Designing a minibinder for a bacterial HEPN domain-containing protein

The binder covers a mostly helical surface of a bacterial HEPN domain-containing protein, where exposed aromatic and aliphatic side chains lie among polar and charged ones. Every structure and effect described here comes from a prediction model, so real binding may differ.

Target sequence: MDEQTIELAKYRIEKAREELQAAKYLLEKDIIKSALSSSYYSIFHSARALLVFKKLDSKKHSGVISFFNKEYVKMGLIDEKAKDILTKAFQIRVESDYVDFYVASIEEAKEQINNAEFFLNEILSFIKNHYNIGL

Starting binder, 89 residues: MTIEEAKELMLKQIDDIQTPEEYEQFLKNFEAKKDRFSKKMLEVAEAYKKDPNDDTGDPLFGLIVVMVGGNSDVVDRYLEKLEALKAAQ

Predicted starting complex, target first:
Amino acid sequence: MDEQTIELAKYRIEKAREELQAAKYLLEKDIIKSALSSSYYSIFHSARALLVFKKLDSKKHSGVISFFNKEYVKMGLIDEKAKDILTKAFQIRVESDYVDFYVASIEEAKEQINNAEFFLNEILSFIKNHYNIGL
Amino acid sequence: MTIEEAKELMLKQIDDIQTPEEYEQFLKNFEAKKDRFSKKMLEVAEAYKKDPNDDTGDPLFGLIVVMVGGNSDVVDRYLEKLEALKAAQ
């Protein structure tokens, strides 16, 4: 595995960690829609970090979701729970952006933060076990 | 992608719901948001006509994901249909 691939994956994981920490802070301050958004972007960057190992990326959310599912979940490498988390987080982010009367709850934000943490840990564990790289 | 192509993909995704659980989830999500979907879909369709190639050129995808309640199997079937439609062009 070349150094540039590992450096880019580390960069994307650091972004995922930053977004997860931001989501927790935003929830503590009752900025709930922003906590949901940061939770999604933690998941998004975690998925993009994994895709680096197959030299895949996309400018579109649908592209990242499609690559992640096709290259890892459908291949039986990563559990379908991760696919469910990624897709649900994207749904919630879209609702918060486009639905004028979307009411976000503290419970929903807590659940999404927990999902983002689970997702990040699944990605890190997979990269360590499958690619032998500790990020 | 055109408005008609986006509608066709959405209808086919609905037709591709294959389990009672997927159908039940779709109905629950649709009923919860039905008053907003018509107006929002029109806004998305108009935005897409103006700039179909920008980085946010996936706003219809987001609404489709919302309409199916984030069901990842249905979304995956939609994305497979989208790939097939692009390959046919």

At the start, the binder's helix 3 lays F61, V65 and V66 across the target's S62, F90, Q91, V94 and E95. Helix 4 sets V75 against target T87 and L79 against target I65 and S66, with salt bridges nearby.

1. What happens when the binder takes D54E and V65T in helix 3, plus D76S in helix 4? The mutant is predicted to bind far better and becomes the baseline. E54 grazes target K60, whereas D54 has no stable partner. T65 keeps valine's place on target F90 and Q91, and S76 gives up a hydrogen bond to target N69. Elsewhere, binder F37 settles onto target E95, Y98 and V99. That added packing may matter, but no single substitution can be credited.

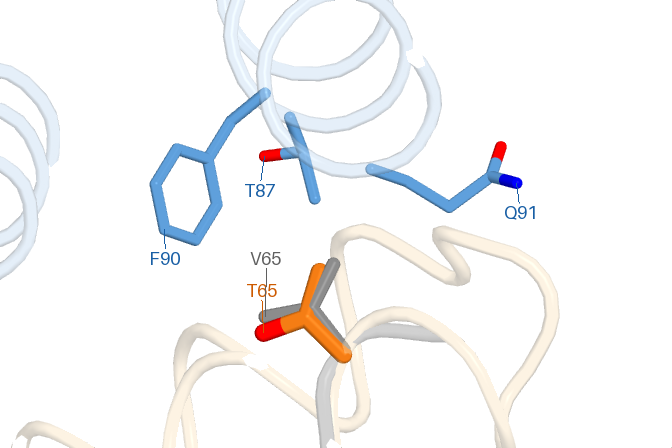
V65T is shown with the old side chain in gray, the new one in orange, and target T87, F90 and Q91 in blue. These views use one predicted model apiece and draw its polar contacts as dashes; the discussion ignores those that don't recur across predictions.

2. How does V44E in the binder's helix 2 fare? It underperforms badly in silico and is dropped. Either side chain only skims target Y98, but neighboring contacts rearrange. Binder R36 replaces K33 in a salt bridge to target E95, binder S38 hydrogen-bonds to the backbone of target Y98, and binder F37 leaves both target residues. A charge beside this aromatic ring may disturb the seating of helix 2.

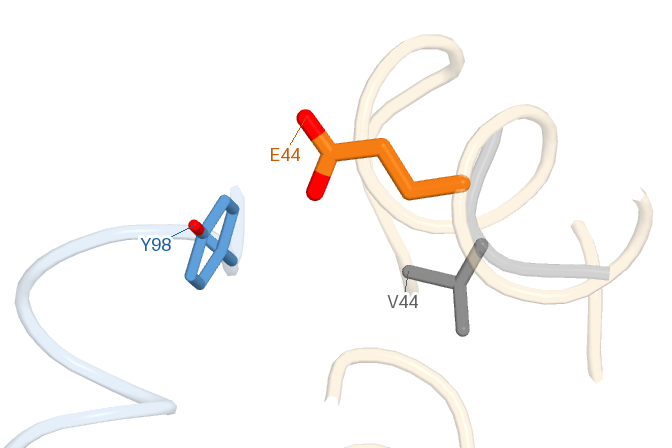
V44E appears beside target Y98, with the old binder laid onto the new pose.

3. What about K33Y and K40T in helix 2, with L63W in helix 3? By the model, binding is much less likely, so the baseline stays. Y33 loses the salt bridge to target E95, and neither T40 nor W63 keeps its predecessor's packing against target Y98. The binder shifts and its F37 disengages, while new contacts from its A47 and G69 apparently fail to compensate. The three effects cannot be separated.

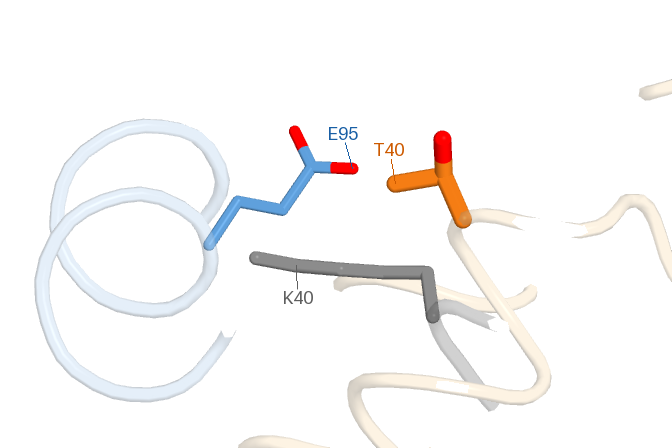
K40T is drawn with target E95, the old binder overlaid on the new pose.

4. What does reversing a binder charge with E54K do? Predicted binding is far worse, and glutamate stays. E54 lies at the edge of target K60, while the mutant cannot be placed reliably on the target at all. Repulsion between the two lysines is a plausible cause.

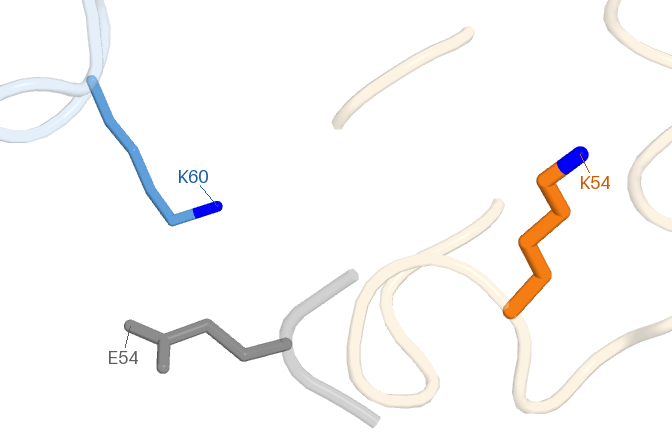
E54K appears near target K60, with the mutant laid onto the earlier pose.

5. Does lengthening an acid in helix 3 through D58E matter? Yes, this mutant outperforms the baseline in silico and replaces it. Like aspartate, E58 rests against target K60 and hydrogen-bonds to target S62, but it also bonds to the backbone of target H61 and S62. The extra methylene probably brings the carboxylate within reach of amide groups at the start of that helix. Binder F61 also gains contact with target I65.

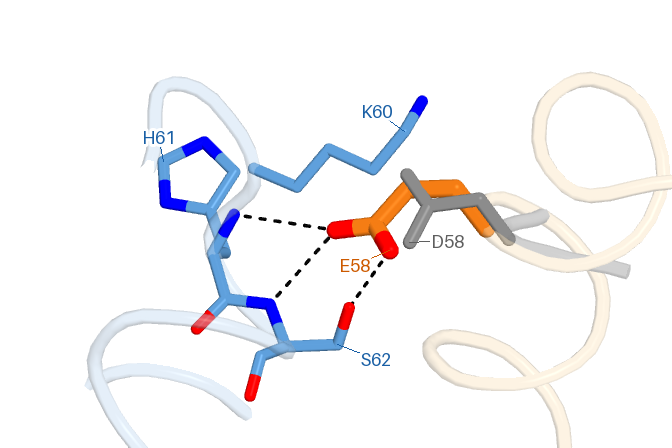
D58E is shown with target K60, H61 and S62.

6. What comes of V66L in helix 3? Predicted binding is essentially unchanged, and valine is retained. Leucine keeps the contacts with target V94 and E95 and adds Q91, while binder R36 meets target V99. However, binder F37 leaves target E95, and the backbone of binder P59 loses a hydrogen bond to target Y98. The gains and losses may cancel.

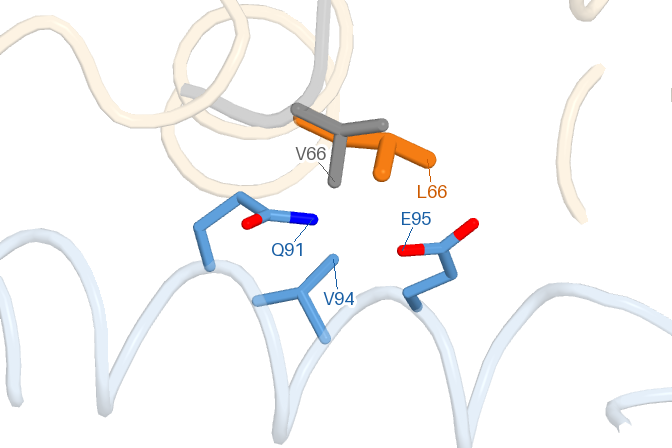
V66L is shown with target Q91, V94 and E95.

7. How does helix 4 respond to V75S? The mutant is far less likely to bind, by the model, and is set aside. Valine sits against target T87, which the smaller serine hardly reaches, and binder V44 also loses target Y98. Threonine's methyl group probably suits a nonpolar partner.

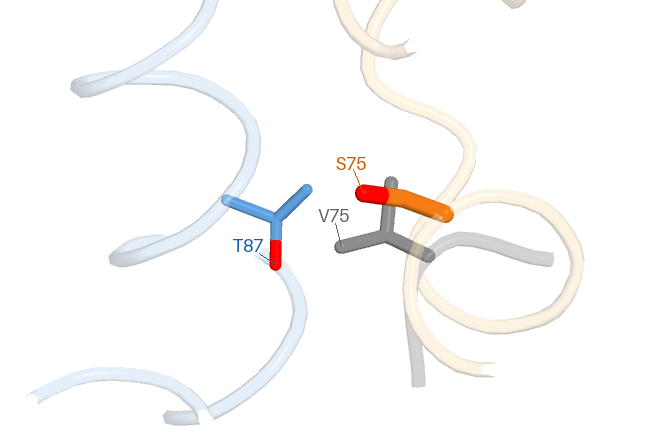
V75S is shown with target T87.

8. What if helix 2 carries F37M, L42F and A47K together? The combination falls far below the baseline in silico and is not kept. M37 loses phenylalanine's contacts with target E95, Y98 and V99, while binder positions 42 and 47 have no lasting target contact before or after. Binder K33, P59 and L63 also lose their partners on this patch. Removing the ring is a likely contributor, though it is not tested alone.

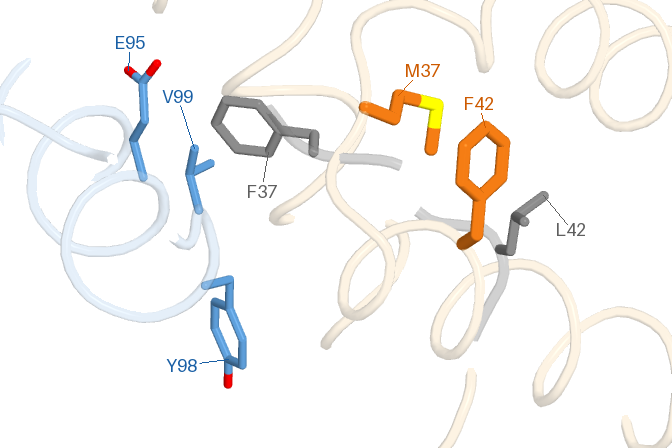
F37M and L42F are drawn with target E95, Y98 and V99.

9. What does an aromatic ring do in helix 4, as L79F? The model predicts much worse binding, so leucine remains. Leucine spans target S62, I65 and S66, whereas phenylalanine meets only the serines, and binder V44 comes off target Y98. The flat ring seems unable to reproduce leucine's hydrophobic fit.

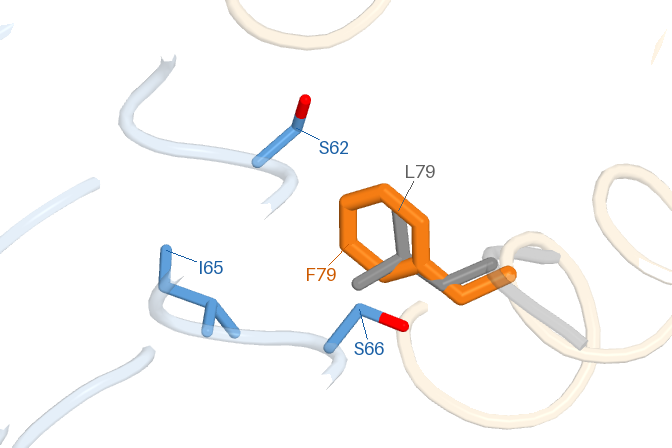
L79F is shown with target S62, I65 and S66.

10. How do K40L, E54K and L79P act across three binder helices? They underperform heavily in silico and are discarded. With no dependable pose, the fate of the old contacts around target Y98, K60 and I65 is unknown. E54K is already damaging alone in an earlier baseline, and proline may also distort helix 4.

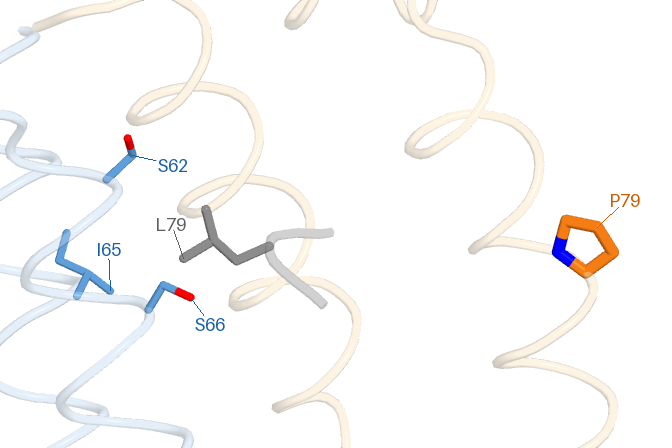
L79P appears with target S62, I65 and S66, the mutant overlaid on the earlier pose.

11. Does K40R in helix 2 make a difference? The mutant is about as likely to bind, by the model, and the baseline stands. Arginine lies against target Y98 just as lysine does, suggesting that either long, positively charged side chain can cover the ring.

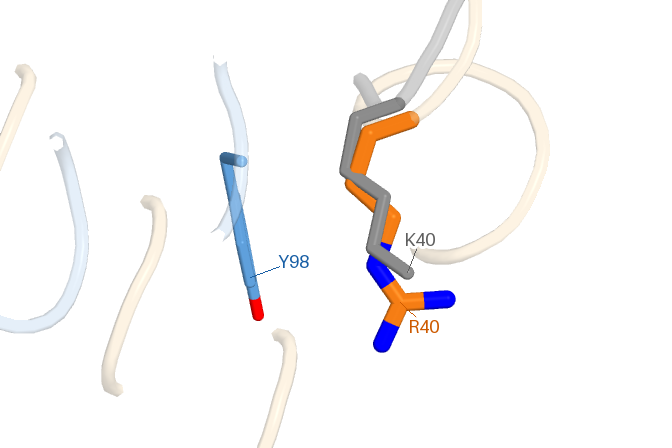
K40R is shown with target Y98.

12. What follows from L63E in helix 3? Binding is expected to be far worse, and the substitution is rejected. Leucine presses against target Y98, while the glutamate mutant has no reliable placement. Exchanging nonpolar packing for a partly buried charge is probably costly.

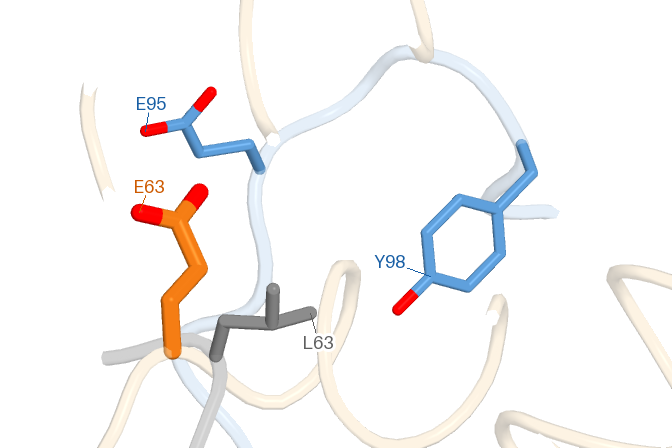
L63E is shown with target E95 and Y98.

13. What happens when helix 3 takes P59V, F61N and V66T? This mutant greatly underperforms in silico and is left behind. In the baseline, P59's backbone bonds to target Y98, F61 covers target S62, I65 and F90, and V66 meets target V94 and E95. The model finds no convincing pose for the mutant. Making two hydrophobic contacts polar may explain this, although losing proline could also contribute.

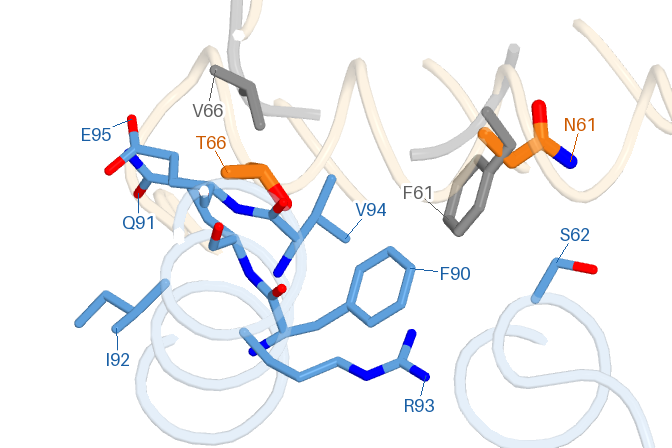
V66T and F61N appear with target residues including S62, F90, V94 and E95, the mutant laid onto the earlier pose.

14. How does the isomer swap L79I in helix 4 compare? It is predicted to bind worse, so leucine stays. Isoleucine holds target I65 and S66 but loses S62, and a new hydrogen bond from binder E83 to target S66 does not appear to compensate. Branching nearer the backbone may fit this site less well.

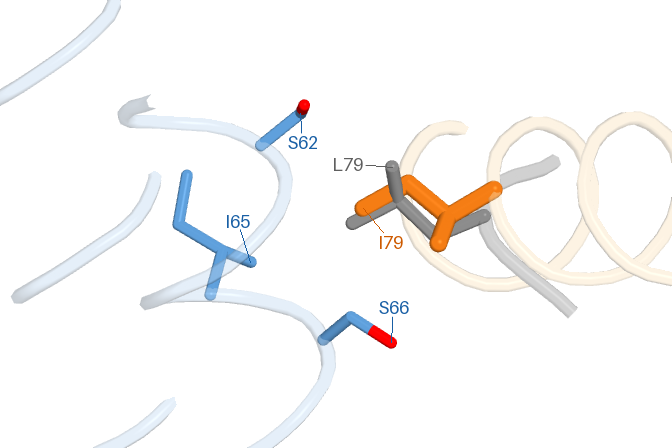
L79I is shown with target S62, I65 and S66.

15. What is the effect of neutralizing a binder acid with E58Q? By the model, binding becomes much less likely, and E58 is kept. Glutamine still touches target K60 and hydrogen-bonds to target S62, but loses the backbone bonds to H61 and S62. Binder E54 gains a salt bridge to target K60, while binder V44 leaves target Y98. Together with D58E, this suggests that both length and charge matter.

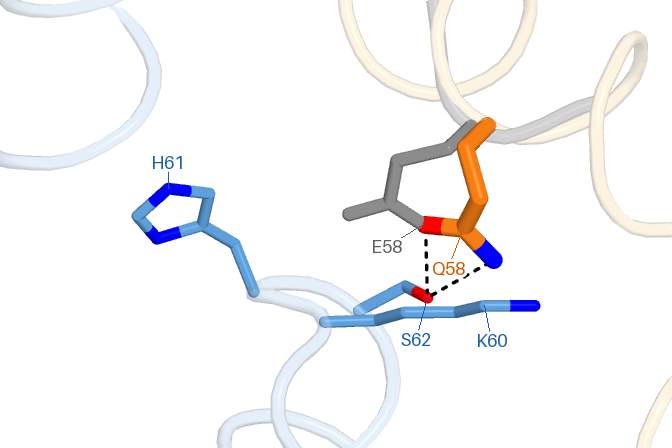
E58Q is shown with target K60, H61 and S62.

16. How does E54N in helix 3 fare? It underperforms by a wide margin in silico and is not adopted. Glutamate only brushes target K60 and asparagine has no stable partner, so contacts hardly explain the size of the effect. Longer-range attraction to that lysine would fit both this result and E54K.

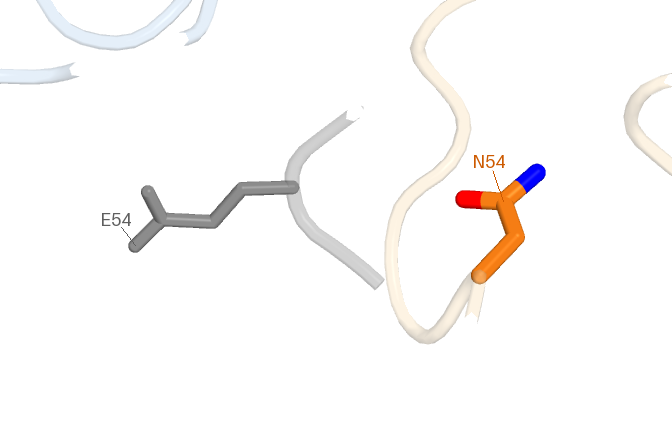
E54N is shown with the old binder laid onto the new pose and no target residue near enough to draw.

The best design overall is mutant 5, carrying D54E, D58E, V65T and D76S. It is predicted to bind far better than the start, with a confidently modelled interface.

Final sequence: MTIEEAKELMLKQIDDIQTPEEYEQFLKNFEAKKDRFSKKMLEVAEAYKKDPNEDTGEPLFGLITVMVGGNSDVVSRYLEKLEALKAAQ

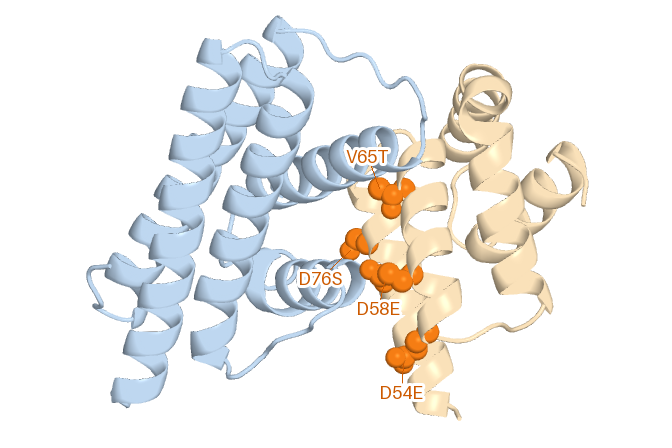
The final complex shows the target in pale blue, the binder in pale orange and the substituted side chains as orange spheres.

The predictions favor a binder that surrounds target Y98 with aromatic F37, nonpolar V44 and L63, and lysine or arginine at position 40, while binder K33 pairs with target E95. Near target K60 they favor glutamate at binder positions 54 and 58, the latter reaching the backbone of target H61 and S62. Along the target's helices, the binder's F61 and T65 supply packing, alongside valine or leucine at 66, valine at 75 and leucine at 79. The preferences at binder positions 33, 37, 61 and 65 are less certain, since none is changed alone. The model argues against acids at binder positions 44 and 63, loss of negative charge at 54 or 58, serine at 75, and a ring or altered branching at 79.